Tuning a minibinder against calmodulin

Target, calmodulin: MADHLTEEQVAEFKEAFSLFDKDGDETITPKELGTVMRSLGQNPTEAELQDMINEVDADGNSTIGSPEFLTMMARKMRDTDREEEI

Starting binder: PSARTRKLLNLLLSAFEILIKVLRYIRRQKELPSVEAVVRFAKKHVKKMKRRLGISDDTAKNVVKLQRKLIKKKIKKLKKEKEEEEEESQ

Predicted complex (target, then binder):
Amino acid sequence: MADHLTEEQVAEFKEAFSLFDKDGDETITPKELGTVMRSLGQNPTEAELQDMINEVDADGNSTIGSPEFLTMMARKMRDTDREEEI
Amino acid sequence: PSARTRKLLNLLLSAFEILIKVLRYIRRQKELPSVEAVVRFAKKHVKKMKRRLGISDDTAKNVVKLQRKLIKKKIKKLKKEKEEEEEESQ
Repeated sequence: MADHLTEEQVAEFKEAFSLFDKDGDETITPKELGTVMRSLGQNPTEAELQDMINEVDADGNSTIGSPEFLTMMARKMRDTDREEEI
Repeated sequence: PSARTRKLLNLLLSAFEILIKVLRYIRRQKELPSVEAVVRFAKKHVKKMKRRLGISDDTAKNVVKLQRKLIKKKIKKLKKEKEEEEEESQ
């Protein structure tokens, strides 16, 4: 179950997302995702990029930065913080 | 989804988590920090991520490189905003 996002969390996530997104809009295409992954030293196939988008795109809009993505990020950050405290 | 897809996604999301922590760090500073001070902060988190995810040294270096690029972009933006505010006060 996804937790409720605060306005502060939304603003933080949007700020971080805007730094990743060259065009400054709220969507990332498979091509843009590929560029980011290659900057991380990875070489995903186009099928892998589409699979990644499908994992985070609950509404079928092929976007990263949606409310659903931001909610998932908030959950992941809590899980990371919990794991690193041990 | 395949194990590889989950690994790639986890790497992407973890890099994003570090960027959020970096932006929080910059916001908490009384004065605009130097790029190098922020990069040192980011490197501490990349080391934790590397250990947690079990990624290679080369992958961790690429994450640091990406963080440095984004940090430079953010600091440059903040310096420009500060300069514009000073010009408006004249």

All structures and binding outcomes here are computer predictions, not measurements.

Problem: Leu8, on the binder's first helix, packs against target Met37, Gln42, Glu48 and Met52. How does Leu8Met compare with the starting design?

Solution: It is expected to enhance affinity. Methionine keeps those contacts and reaches target Pro44, probably because it is longer and more flexible. This design becomes the template, the running best on which trials build.

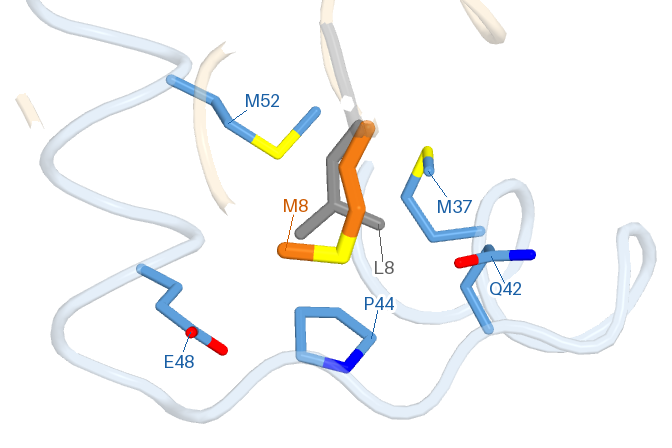
Leu8Met, with the old side chain gray, the new one orange, and target Met37, Gln42, Pro44, Glu48 and Met52 blue. Dashes in these pictures mark polar contacts in a single prediction; the text counts only contacts that most of the models share.

Problem: On the same helix, Leu11 touches target Leu40 and Gln42, while binder Leu19 touches target Ala16, Leu19 and Phe20. What do Leu11Phe and Leu19Phe do together?

Solution: The pair ranks lower and is dropped. Binder Phe11 keeps its partners, but Phe19 loses target Phe20. A rigid ring may fit poorly there, though neither mutation is isolated.

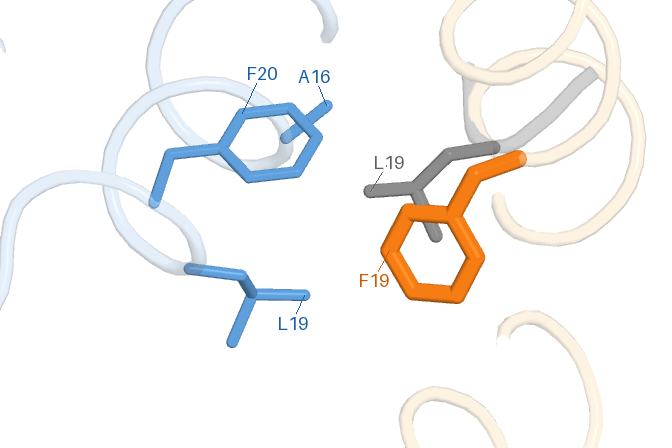
Leu19Phe beside target Ala16, Leu19 and Phe20.

Problem: Asn62, on the binder's third helix, rests against target Leu40. What follows from Asn62Lys?

Solution: Predicted affinity is essentially unchanged, so the template stands. Lysine also touches target Gly41 but forms no salt bridge.

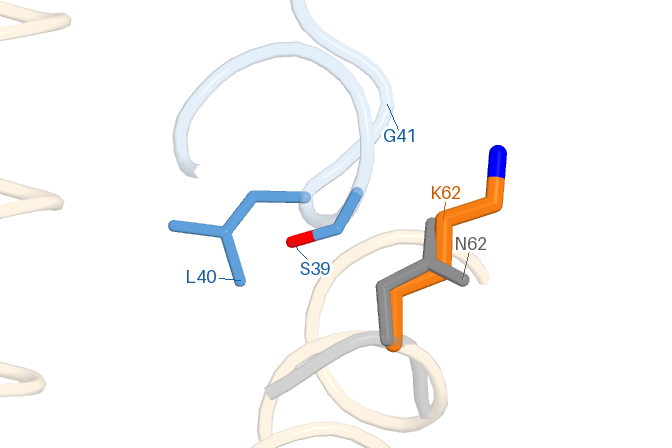
Asn62Lys near target Ser39, Leu40 and Gly41.

Problem: Binder Leu12 contacts target Leu33, Met37 and Met52, while Lys77, on the third helix, has no stable partner. How do Leu12Phe and Lys77Arg fare?

Solution: Together they rank higher, and both join the template. Phe12 gives up target Met52 but adds Ile28 and Val36, apparently filling the hydrophobic pocket more deeply. Arg77 hydrogen-bonds to target Ser18, including its backbone, and packs against Ser18 and Leu19. Either or both could explain the gain.

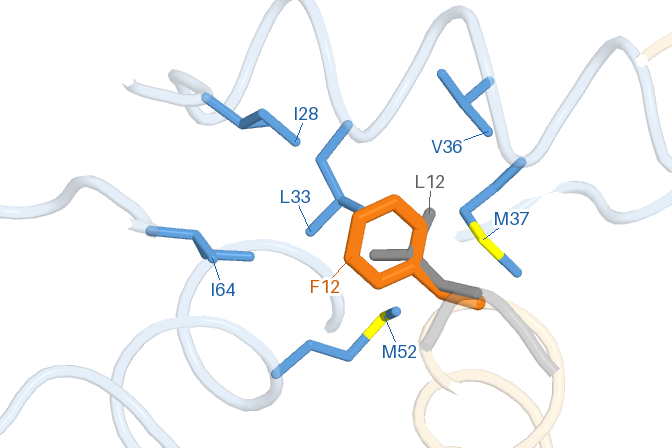
Leu12Phe among target Ile28, Leu33, Val36, Met37, Met52 and Ile64.

Problem: Binder Leu19 lies against target Ala16, Leu19 and Phe20, and third-helix Leu66 against target Phe20 and Leu40. What about Leu19Tyr with Leu66Glu?

Solution: This combination is expected to reduce affinity and is discarded. Both positions lose target Phe20, although Glu66 gains a hydrogen bond to target Ser39. A charge on this hydrophobic surface is probably costly, and tyrosine may share phenylalanine's poor fit.

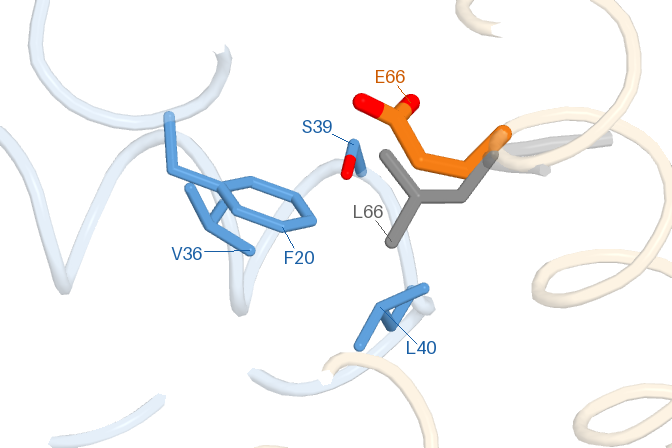
Leu66Glu near target Phe20, Val36, Ser39 and Leu40.

Problem: First-helix Thr5 touches target Asp51 and Met52, and binder Leu19 still meets target Ala16, Leu19 and Phe20. How do Thr5Val and Leu19Met compare?

Solution: They rank level with the template and are not kept. Val5 adds target Glu48. Binder Met19 loses target Ala16 but, unlike the aromatics, retains Phe20, suggesting that a flexible chain is easier to accommodate.

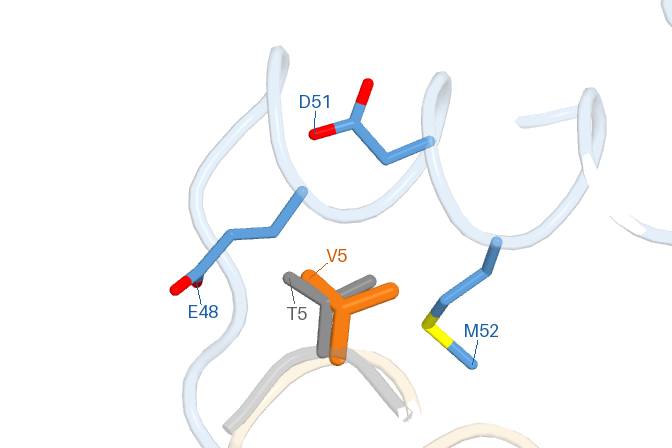
Thr5Val beside target Glu48, Asp51 and Met52.

Problem: Binder Arg4 forms a salt bridge with target Glu48 and a hydrogen bond to the Asn43 backbone. Binder Leu13 packs against target Phe69, Met72, Met73 and Lys76. What happens with Arg4Gln and Leu13Asn?

Solution: The design ranks lower, leaving the template in place. Gln4 only grazes target Glu48, and Asn13 loses target Phe69 and Met72. Either the broken polar bonds or a short amide in a hydrophobic site could be responsible.

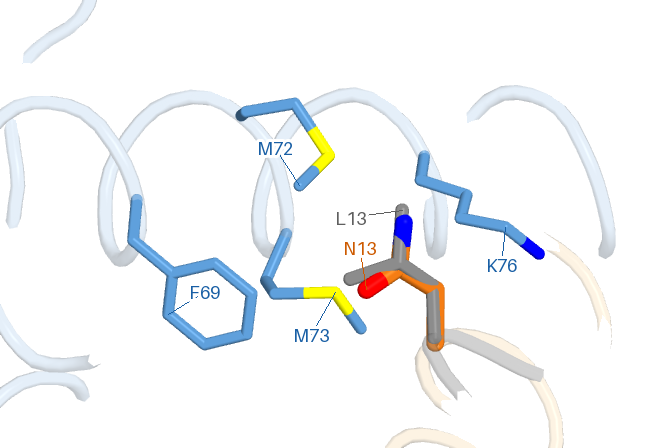
Leu13Asn with target Phe69, Met72, Met73 and Lys76.

Problem: Thr59, on the binder's third helix, just brushes target Leu40 and Gln42. What does Thr59Val do?

Solution: The ranking holds steady, as does the template. The similarly sized valine stays just as peripheral, so removing the hydroxyl probably matters little.

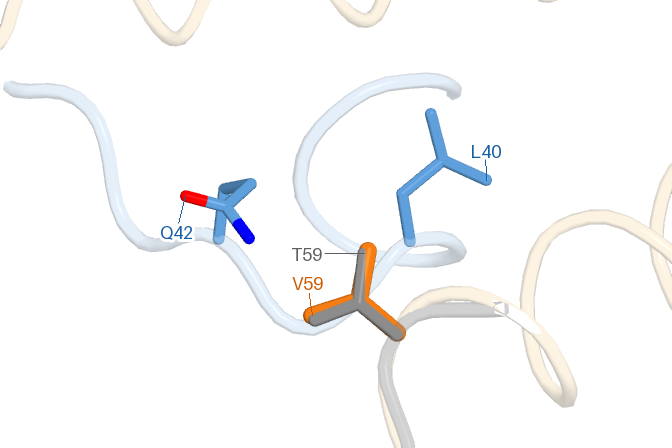
Thr59Val near target Leu40 and Gln42.

Problem: In the current template, binder Asn62 both packs against target Leu40 and hydrogen-bonds to its backbone. How does Asn62Lys fare in this setting?

Solution: Again, predicted affinity hardly moves, and asparagine stays. Lysine exchanges the hydrogen bond for contact with target Gly41, which suggests that the bond is dispensable.

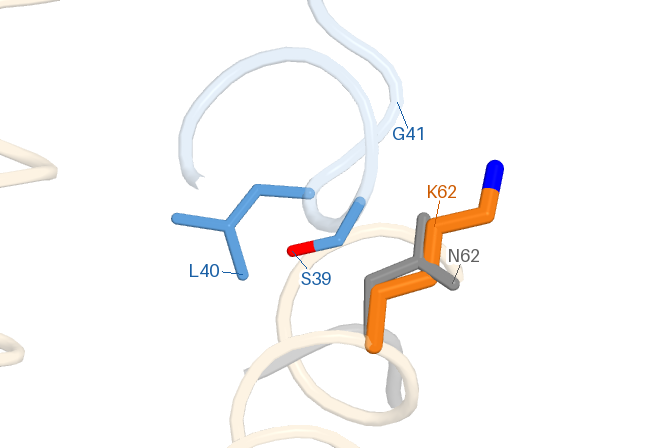
Asn62Lys with target Ser39, Leu40 and Gly41.

Problem: First-helix Phe16 sits among target Phe13, Ala16, Phe17, Phe20 and Met73. Third-helix Lys73 packs against target Leu19 and hydrogen-bonds to its backbone. What is the effect of Phe16Ala with Lys73Glu?

Solution: The pair is expected to reduce affinity sharply and is rejected. Binder Ala16 touches target Phe20, Phe69 and Met73 but loses Phe13, Ala16 and Phe17. Glu73 trades its hydrogen bond for a salt bridge with target Lys22. Removing a large ring from an aromatic pocket is the likelier cause, though it is not tested alone.

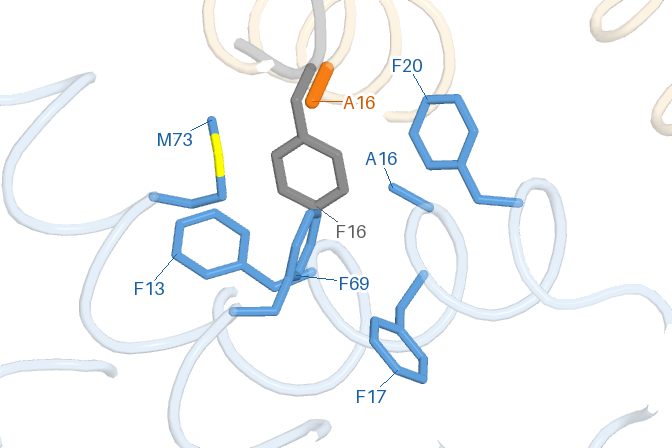
Phe16Ala among target Phe13, Ala16, Phe17, Phe20, Phe69 and Met73.

Problem: Binder Thr5 still contacts target Asp51 and Met52. What does Thr5Val do by itself?

Solution: It ranks about the same and is not adopted. Valine again adds target Glu48, but a nonpolar group presumably gains little beside acidic residues.

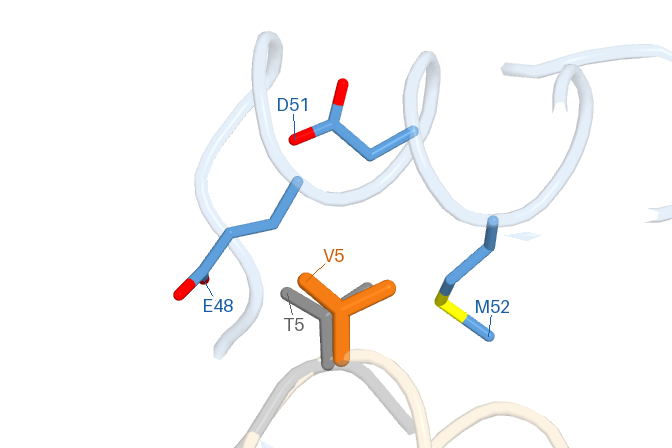
Thr5Val with target Glu48, Asp51 and Met52.

Problem: On the binder's first helix, Ser14 skims target Lys76, and Leu23 packs against target Glu15, Ala16 and Leu19. Where do Ser14Asp and Leu23Val rank?

Solution: They roughly tie with the template, which is retained. Asp14 forms a salt bridge with target Lys76, while Val23 swaps target Leu19 for Glu12. Both changes may be minor, or a gain may offset a loss.

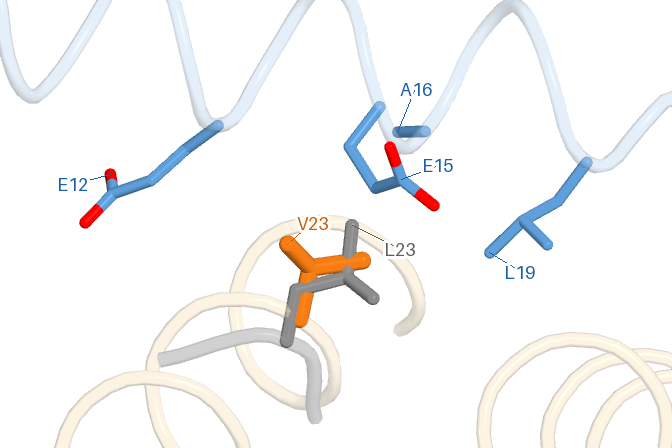
Leu23Val beside target Glu12, Glu15, Ala16 and Leu19.

Problem: Binder Arg4 bonds to target Glu48 and the Asn43 backbone. How does Arg4Leu fare?

Solution: No real change in affinity is expected, and the template keeps arginine. Leucine loses both bonds and scarcely reaches target Glu48, so those bonds appear to contribute little. This points to Leu13Asn as the likelier cause of the drop when it accompanies Arg4Gln.

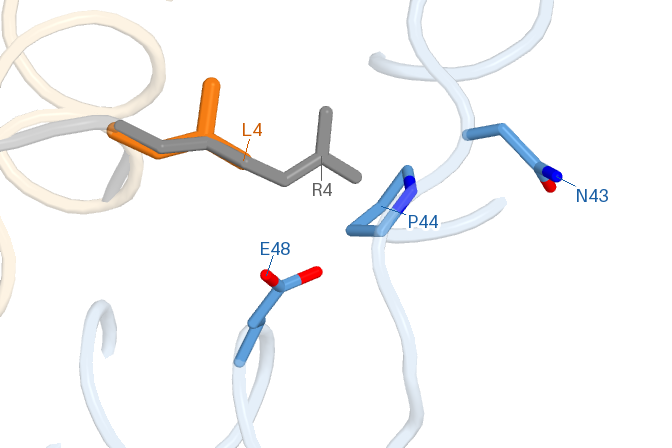
Arg4Leu near target Asn43, Pro44 and Glu48.

Problem: Binder Leu13 contacts target Phe69, Met72, Met73 and Lys76, and binder Leu23 contacts target Glu15, Ala16 and Leu19. What comes of Leu13Met with Leu23Val?

Solution: The ranking is little changed, so neither is carried forward. Val23 shifts toward target Glu12 as before. Met13 loses target Phe69, as asparagine does, but keeps Met72, suggesting that hydrophobic bulk matters more here than the Phe69 contact.

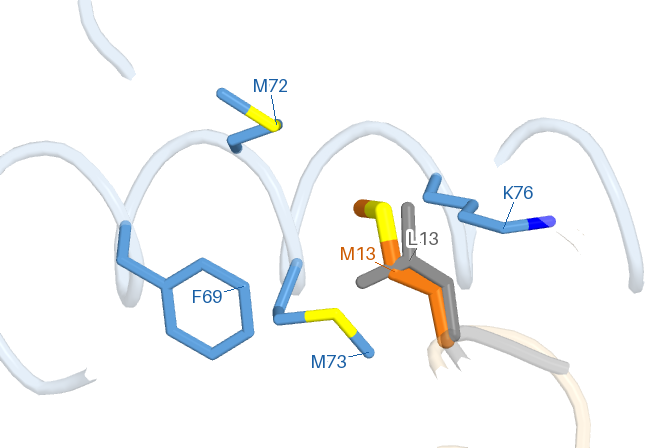
Leu13Met with target Phe69, Met72, Met73 and Lys76.

Problem: On the binder's third helix, Val63 touches target Leu40, and Leu70 covers target Leu19 and Phe20. What do Val63Thr and Leu70Gly do?

Solution: They rank lower and are set aside. Thr63 still meets target Leu40, but Gly70 loses target Phe20 and nearly all contact with Leu19. Glycine probably uncovers the patch and may loosen the helix, though threonine could also contribute.

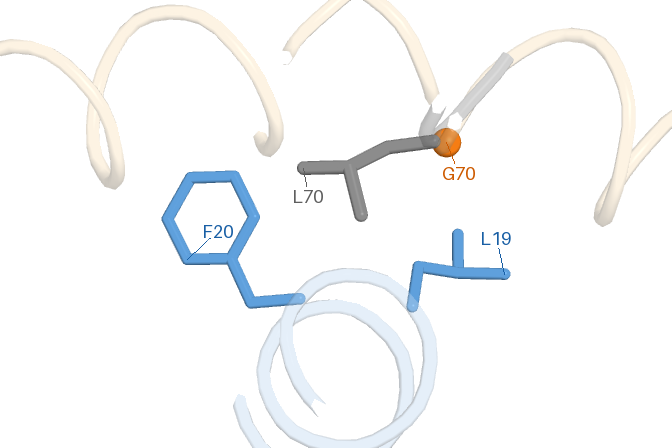
Leu70Gly beside target Leu19 and Phe20.

Problem: Binder Leu11 packs against target Leu40 and Gln42, while second-helix Met49 lightly touches target Glu84. How do Leu11Tyr and Met49Asn perform?

Solution: They are expected to reduce affinity, so the template stays. Tyr11 loses target Leu40, Asn49 has no lasting target contact, and binder Phe12 loses target Met37. The ring may disturb nearby packing, or asparagine may weaken the binder's own fold; the trial cannot separate these.

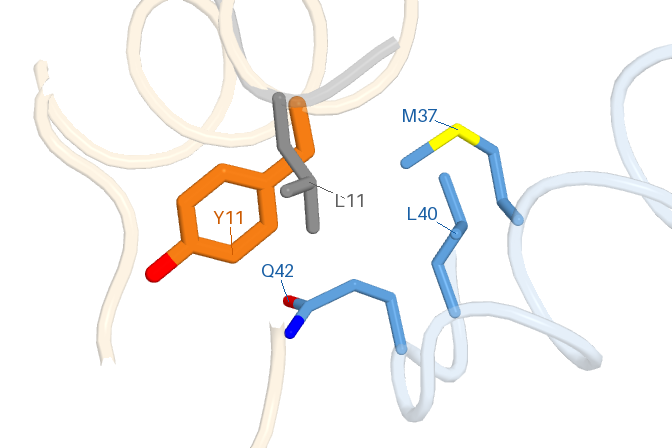
Leu11Tyr near target Met37, Leu40 and Gln42.

The best design carries Leu8Met, Leu12Phe and Lys77Arg. It ranks higher than the start, and its interface is predicted with confidence.

Final binder: PSARTRKMLNLFLSAFEILIKVLRYIRRQKELPSVEAVVRFAKKHVKKMKRRLGISDDTAKNVVKLQRKLIKKKIKRLKKEKEEEEEESQ

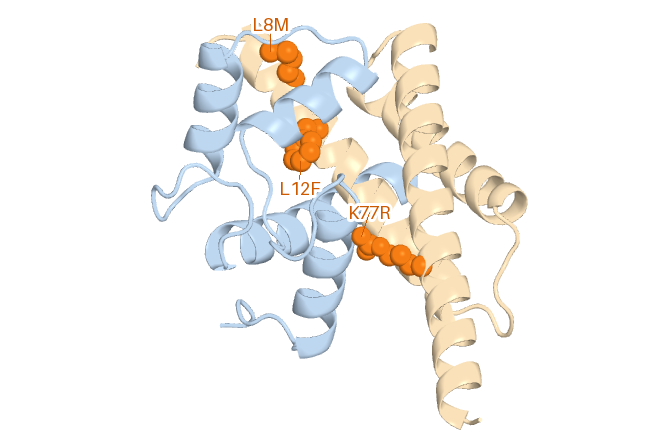
The final complex, with calmodulin pale blue, the binder pale orange, and side chains that differ from the start as orange spheres.

The predictions favor a hydrophobic face on the binder's first helix: flexible methionine at 8, phenylalanine at 12 and 16 to fill calmodulin's pockets, leucine or methionine at 13 and 19, and leucine at 11. On the third helix, they favor leucines at 66 and 70 against target Phe20, and arginine at 77 reaching target Ser18. Apart from position 8, these preferences are inferred from paired mutations.

Binder positions 4, 5, 59 and 62 tolerate the substitutions tried, as do 14 and 23 in combination, and a new salt bridge is no guarantee of a higher rank. The predictions argue against shrinking 16 or 70, placing polar or charged groups at 13 or 66, and introducing aromatic rings at 11 or 19.